The surface covered by the binder was mostly helical, mixing aliphatic, aromatic and acidic side chains, with loop residues also contributing. It belonged to an RNA polymerase sigma factor 70 region 1.1 domain-containing protein from Chloroflexota, of which the sequence used may be a single domain. The binder was a 122-residue nanobody. All complexes were modelled, and every binding outcome is a prediction from those models, not a measurement.

Target sequence: MSEQPSAPHELASPLARLFHIARQQGYLTYDDILAVMPEPDQDLDQLDRLYAALLAAGIPYGDASAFDEGAK

Starting nanobody: QVQLVETGGGLVQAGGSLRLSCAASGNIFIIIAMGWYRQAPGKQRELVAAIMLSGSTIYADSVQGRFTISRDNAKNAVYLQMNSLTPEDTAVYFCNAHVLYTGPHYTFGEYWGQGTQVTVSS

Residues are numbered sequentially along each chain, not by an antibody scheme. At the start, the nanobody's CDR1 lay against target Leu44, Leu47 and Tyr51, and CDR2 against the helical stretch from Asp48 to Leu55. CDR3 covered target residues from Tyr30 to Asp41, as well as Leu47, Tyr51 and Tyr61. Each round made replacements in the nanobody and was compared with the best design so far.

## Round 1: Ser56

Changing Ser56 to Ile in CDR2 was predicted to strengthen binding. Serine had only grazed target Asp48, whereas isoleucine made light contact with Asp48, Arg49 and Ala52. The larger, nonpolar side chain probably covered more of the helix, including the hydrocarbon portions of its charged residues. Ile56 was carried forward.

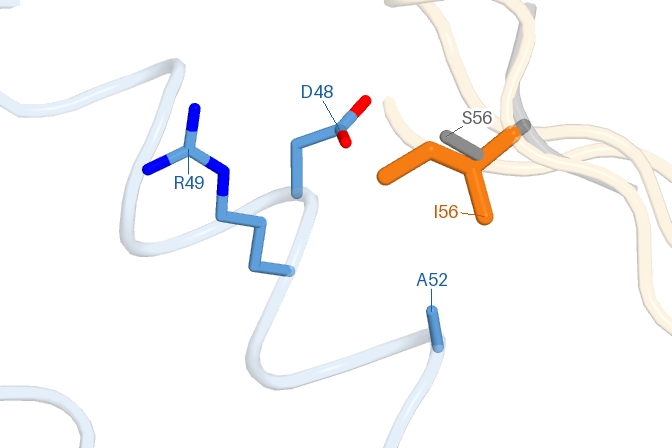
Ser56 to Ile beside target Asp48, Arg49 and Ala52, with the old side chain gray, the new one orange and target residues blue. The close-ups each come from a single predicted structure, whose polar contacts are dashed; a bond that most other predictions lack is treated as absent in the text.

## Round 2: Tyr106

Tyr106 to Phe in CDR3 left predicted affinity about the same. The ring still rested on target Glu39, Pro40 and Asp41, but without its hydroxyl it lost the hydrogen bond to Asp41, and binder Thr102 also lost contact with that residue. Meanwhile, binder His98 and the backbones of Gly109 and Glu110 gained hydrogen bonds to target Tyr30, which may have compensated. Tyrosine was retained.

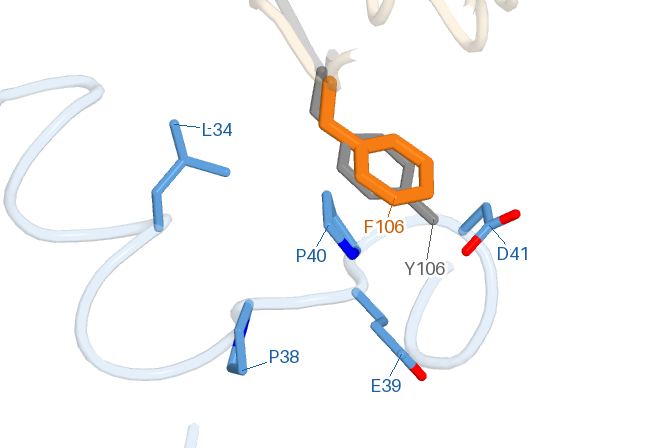
Tyr106 to Phe with target Glu39, Pro40 and Asp41.

## Round 3: His98

With His98 to Asn in CDR3, predicted affinity was much higher. Both side chains lay against target Tyr51 and Tyr61 and hydrogen-bonded to Tyr61, so the contacts did not explain the gain. Possibly the compact amide fitted beside these tyrosines more easily than the imidazole ring. Asn98 joined the best design so far.

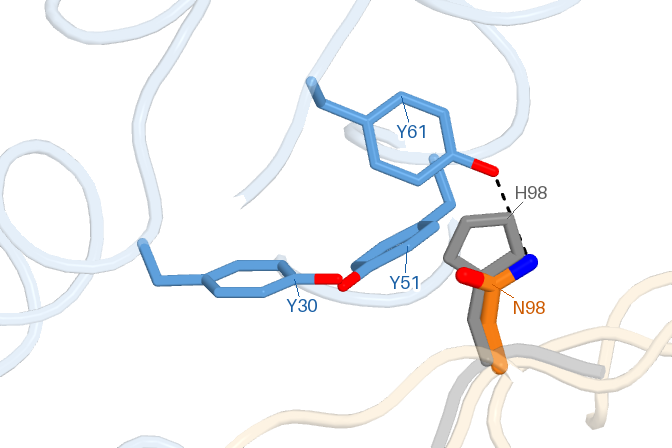
His98 to Asn among target Tyr30, Tyr51 and Tyr61.

## Round 4: Phe108

Phe108 to Tyr in CDR3 was predicted to weaken binding greatly. Phenylalanine had occupied a hydrophobic patch formed by target Tyr30, Ile33, Leu34, Pro40, Leu47 and Tyr51. Tyrosine kept these neighbors except Tyr51. A likely cost was the added hydroxyl, which would take up room and shed water without gaining a hydrogen-bond partner. The replacement was discarded.

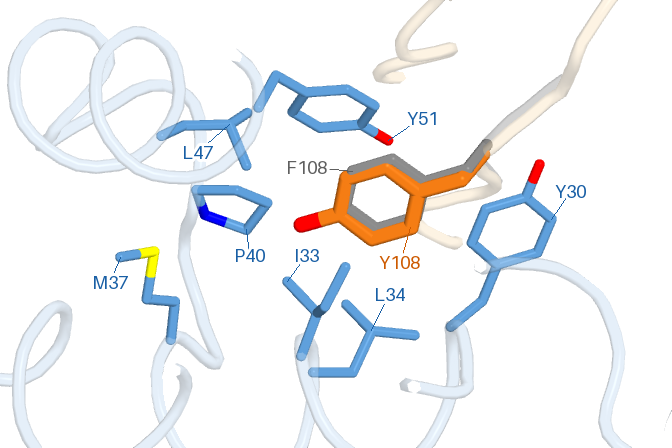
Phe108 to Tyr with target Tyr30, Ile33, Leu34, Pro40, Leu47 and Tyr51.

## Round 5: Asn98

Replacing Asn98 with Met was predicted to be very harmful. Methionine touched target Tyr51 and Tyr61 and also reached Tyr30, while binder Ser54 gained packing against target Asp48, but the hydrogen bond to Tyr61 disappeared. Taken with the histidine result, this suggested a site suited to a side chain both small and polar. Asn98 stayed.

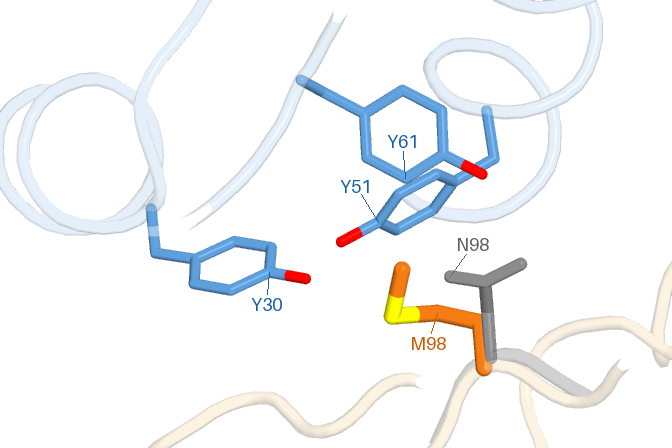
Asn98 to Met near target Tyr30, Tyr51 and Tyr61.

## Round 6: Glu110

Glu110 to Arg in CDR3 was predicted to be harmless, though no improvement. Glutamate had hydrogen-bonded to target Tyr61, and arginine did likewise while also lying against it. A tyrosine hydroxyl can donate or accept a hydrogen bond, which may explain why either charge served. Glutamate was kept.

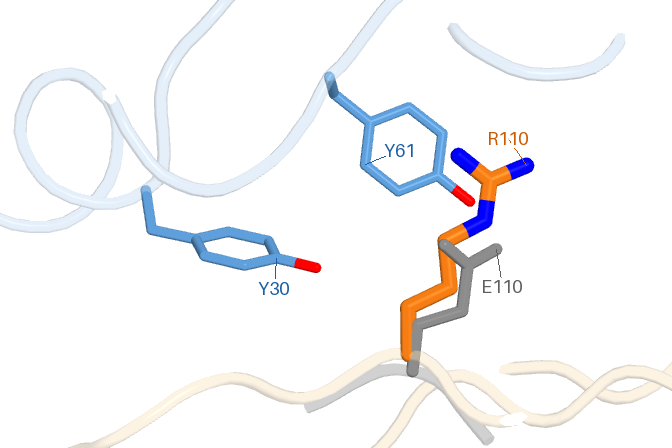
Glu110 to Arg with target Tyr30 and Tyr61.

## Round 7: Leu53 and Ser54

Leu53 to Arg and Ser54 to Gly, made together in CDR2, raised predicted affinity. Leucine had offered a backbone hydrogen bond to target Asp48. Arginine instead lay along target Leu44 and Asp48 and formed salt bridges with Asp45 and Asp48. Glycine gave up serine's side-chain hydrogen bond to Asp48 but preserved the backbone one, and binder Ile56 settled more firmly against Asp48.

Charge complementarity with this acidic helix was a plausible cause, although neither replacement was tested alone. Both were carried forward.

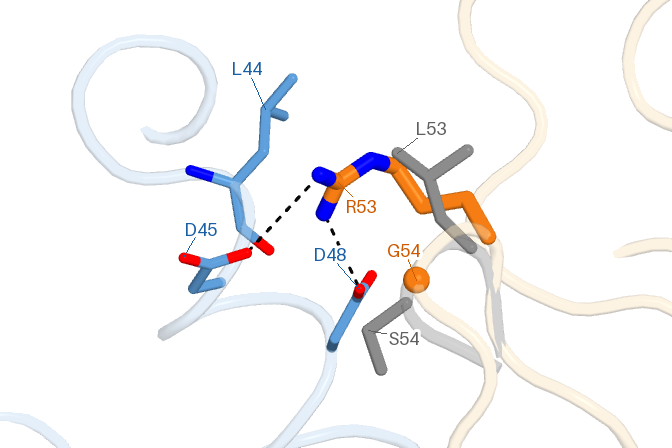
Leu53 to Arg and Ser54 to Gly beside target Leu44, Asp45 and Asp48.

## Round 8: Phe108

Predicted affinity was far lower after Phe108 to Pro. Proline touched only Tyr30 and Leu34 of the target's hydrophobic patch. Binder Thr102, Tyr106 and Glu110 also lost interactions with target Asp41, Glu39 and Tyr61, respectively. The small ring probably left the patch underfilled, and its constrained backbone may have reshaped CDR3. Phenylalanine remained.

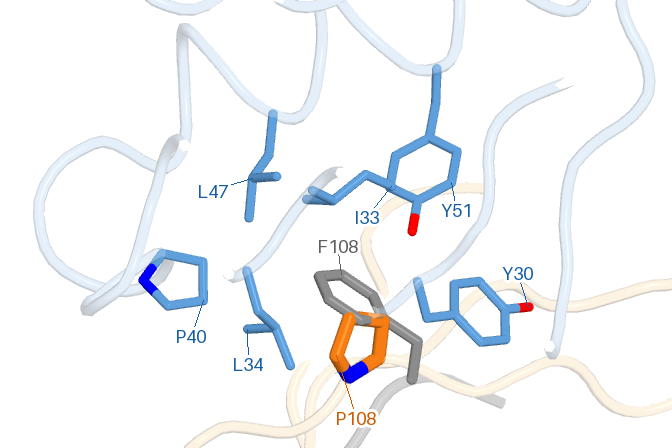
Phe108 to Pro with target Tyr30, Ile33, Leu34, Pro40, Leu47 and Tyr51.

## Round 9: Ile58 and Tyr106

Combining Ile58 to Leu in CDR2 with Tyr106 to Phe made little difference to predicted binding. Leucine kept isoleucine's contacts with target Ala52 and Ala56 and added Leu55, which the binder's framework Leu47 ceased to touch. Phe106 again kept the ring contacts without the hydrogen bond to target Asp41. Either aliphatic side chain appeared adequate at position 58, and neither replacement was adopted.

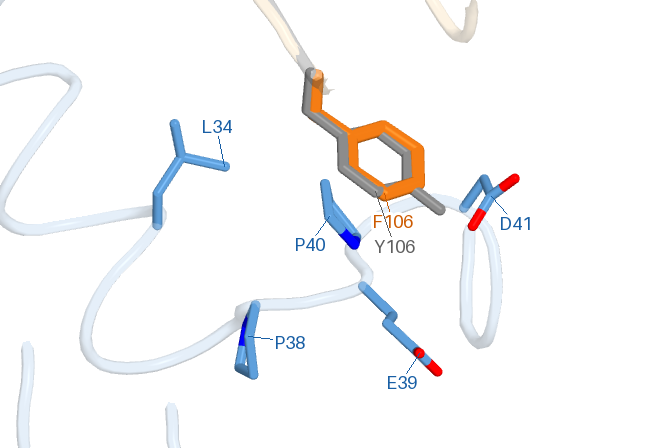
Tyr106 to Phe near target Glu39, Pro40 and Asp41.

## Round 10: Ile30

Ile30 to Leu in CDR1 was predicted to be harmless. Isoleucine had rested on target Leu44, whereas leucine merely brushed target Leu44 and Leu47, and binder Thr102 lost its contact with target Asp41. Close packing at position 30 therefore seemed to matter little. Ile30 was retained.

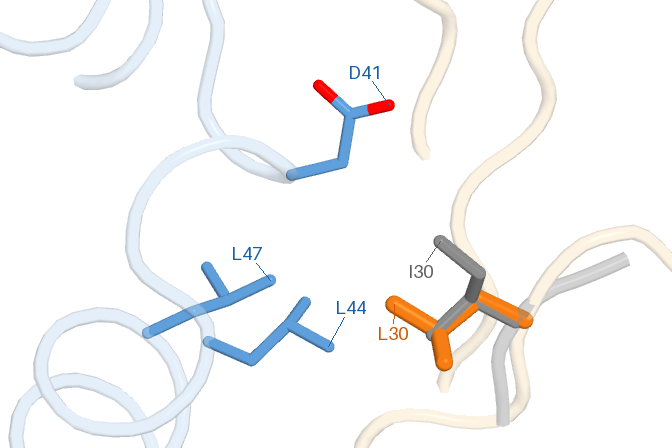
Ile30 to Leu with target Asp41, Leu44 and Leu47.

## Round 11: Arg53 and Phe108

Arg53 to Leu together with Phe108 to Tyr was predicted to weaken binding severely. Leucine lost the salt bridges to target Asp45 and Asp48 and only skimmed Leu44 and Asp48, while binder Leu100 parted from target Asp41. Tyr108 kept all of phenylalanine's neighbors, this time including target Tyr51, which pointed again to the hydroxyl as its liability. Because Tyr108 alone had already been very harmful in the predictions, the share due to losing arginine was unknown. Both were discarded.

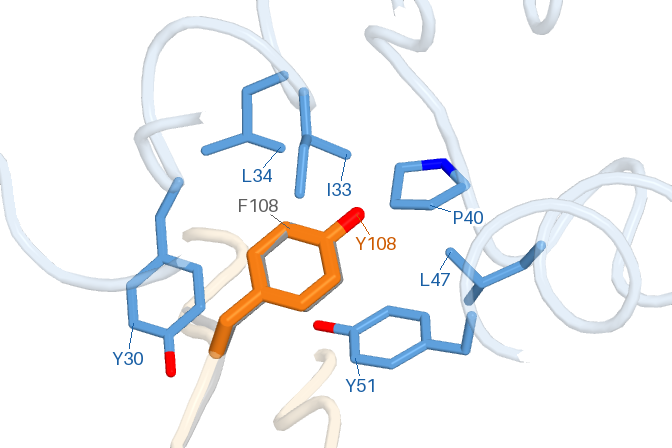
Phe108 to Tyr among target Tyr30, Ile33, Leu34, Pro40, Leu47 and Tyr51.

## Round 12: Ile28 and His105

Predicted affinity was essentially unchanged by Ile28 to Thr in CDR1 and His105 to Pro in CDR3. Neither position contacted the target consistently before or after, which probably accounted for the tolerance. The best design so far stood.

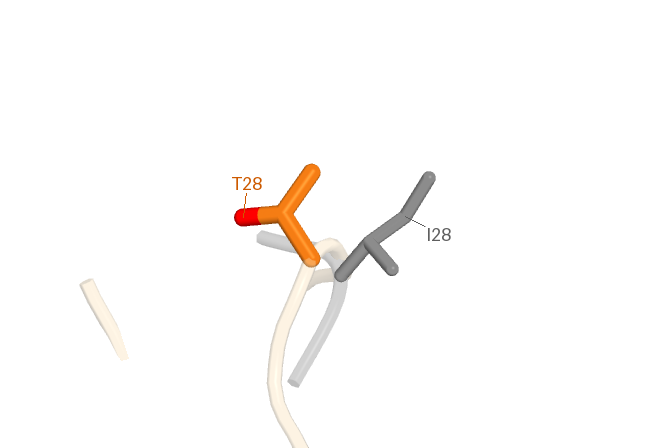
Ile28 to Thr, with no target residue near enough to be drawn.

## Round 13: Ile32

Ile32 to Met in CDR1 was predicted to be harmful. Methionine kept isoleucine's contacts with target Leu47 and Tyr51 and extended to Leu44, and binder Asn98 gained a hydrogen bond to target Tyr30. However, binder Phe108 lost target Leu47, and binder Glu110 lost its hold on target Tyr61. The longer side chain may have displaced CDR3 from the surface they shared. Isoleucine stayed.

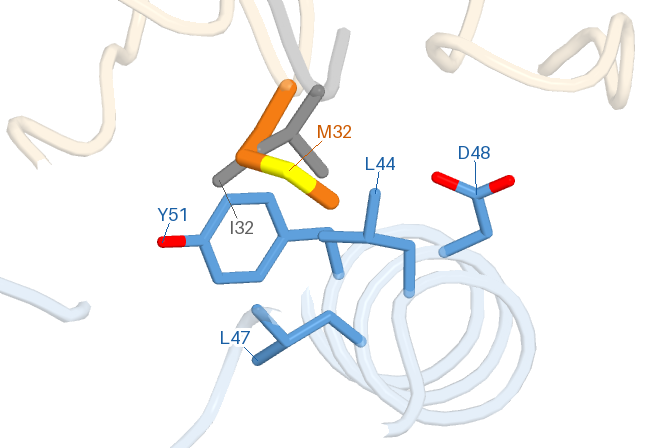
Ile32 to Met with target Leu44, Leu47, Asp48 and Tyr51.

## Round 14: Gly54 and Ile58

Predicted affinity was lower with Gly54 to Leu and Ile58 to Asn. Leu54 kept the backbone hydrogen bond to target Asp48 and lay against Asp45 and Asp48, while binder Arg53 gained a backbone bond to Asp48. Asn58 exchanged packing on target Ala52 and Ala56 for a hydrogen bond to the Ala52 backbone. Binder Ile56, Phe108 and Glu110 lost interactions with target Asp48, Tyr51 and Tyr61, respectively.

Nonpolar bulk beside the aspartates, a polar group over the alanines, or both could have been responsible. Neither replacement was kept.

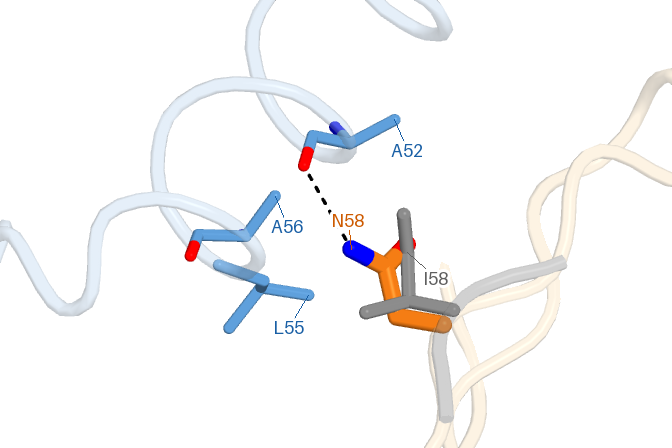
Ile58 to Asn beside target Ala52, Leu55 and Ala56.

## Round 15: Ile56 and Tyr106

Ile56 to Thr with Tyr106 to Phe was predicted to be neutral. Threonine gave up isoleucine's packing on target Asp48 and Arg49 and only grazed Ala52, while Phe106 once more lacked the hydrogen bond to target Asp41. The contacts did not explain why these losses cost so little, but isoleucine appeared not to be essential in this background. The pair was set aside.

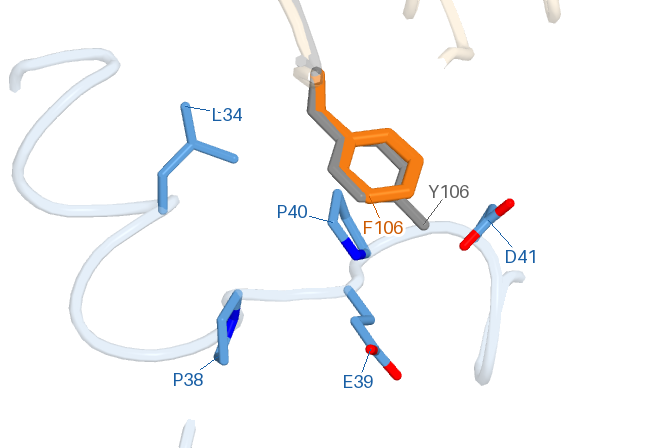
Tyr106 to Phe alongside target Glu39, Pro40 and Asp41.

## Round 16: Tyr106 and Phe108

Tyr106 to Trp and Phe108 to Glu were together predicted to be very harmful. Tryptophan stayed on target Pro40 and Asp41 but lost Glu39 and the hydrogen bond to Asp41. Glutamate touched target Tyr30 and hydrogen-bonded to Tyr51, abandoning the rest of the hydrophobic patch. Binder Thr102 and Glu110 also detached from target Asp41 and Tyr61. A charge at position 108 was the likelier cause, given the other results there, but tryptophan was never tested alone. Both were rejected.

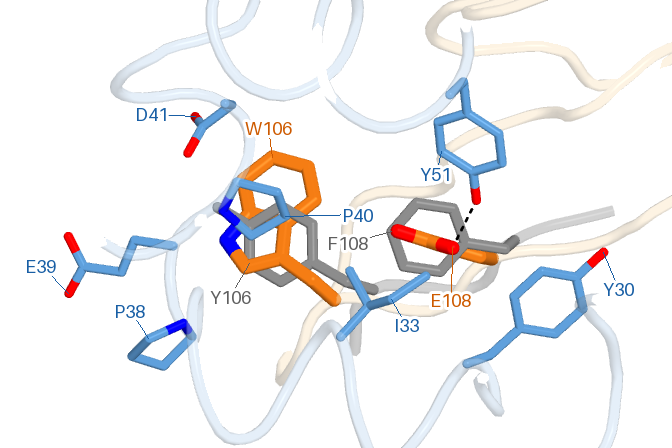
Phe108 to Glu and Tyr106 to Trp with target Tyr30, Ile33, Glu39, Pro40, Asp41 and Tyr51.

## Round 17: Gly109

Gly109 to Lys in CDR3 had no appreciable effect on predicted binding. Both residues made only glancing contact with target Tyr30, so the lysine side chain probably pointed toward solvent. Glycine was retained.

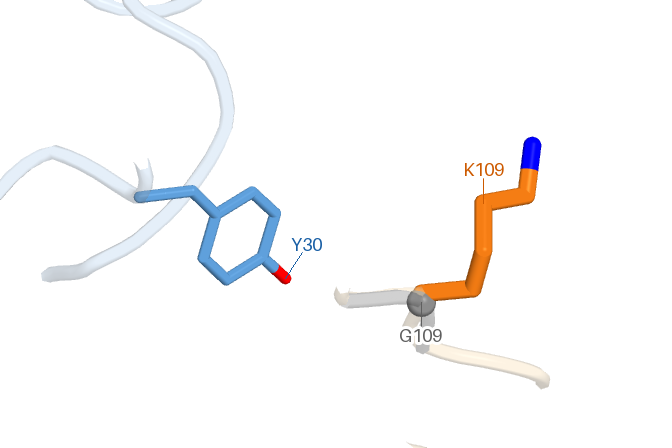
Gly109 to Lys near target Tyr30.

## The resulting design

The best design overall came from round 7 and carried Leu53 to Arg, Ser54 to Gly, Ser56 to Ile and His98 to Asn. Its predicted affinity was much higher than that of the starting nanobody, and its interface was modelled with confidence.

Final nanobody: QVQLVETGGGLVQAGGSLRLSCAASGNIFIIIAMGWYRQAPGKQRELVAAIMRGGITIYADSVQGRFTISRDNAKNAVYLQMNSLTPEDTAVYFCNANVLYTGPHYTFGEYWGQGTQVTVSS

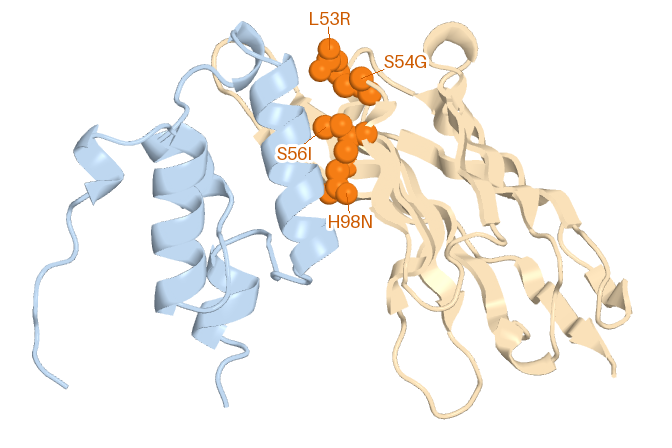
The whole final complex, with the target pale blue, the binder pale orange and side chains differing from the start as orange spheres.

The predictions pointed most strongly to two CDR3 positions. They favored phenylalanine at binder position 108, filling the patch of target Tyr30, Ile33, Leu34, Pro40, Leu47 and Tyr51, and a small polar side chain, asparagine, at position 98, hydrogen-bonded to target Tyr61. Beside target Asp45 and Asp48 they favored Arg53 paired with Gly54. Aliphatic side chains suited binder positions 32, 56 and 58 along the helix, although threonine was tolerated at 56. At position 106, tyrosine and phenylalanine served about equally over target Glu39 to Asp41, and positions 28, 30, 105, 109 and 110 accepted the replacements tried.

The predictions argued against a hydroxyl, proline or negative charge at position 108, methionine at 32 or 98, and Leu54 combined with Asn58. Extra contacts alone did not ensure higher predicted affinity, and the models favored side chains that matched the local size and polarity of the target without disturbing CDR3.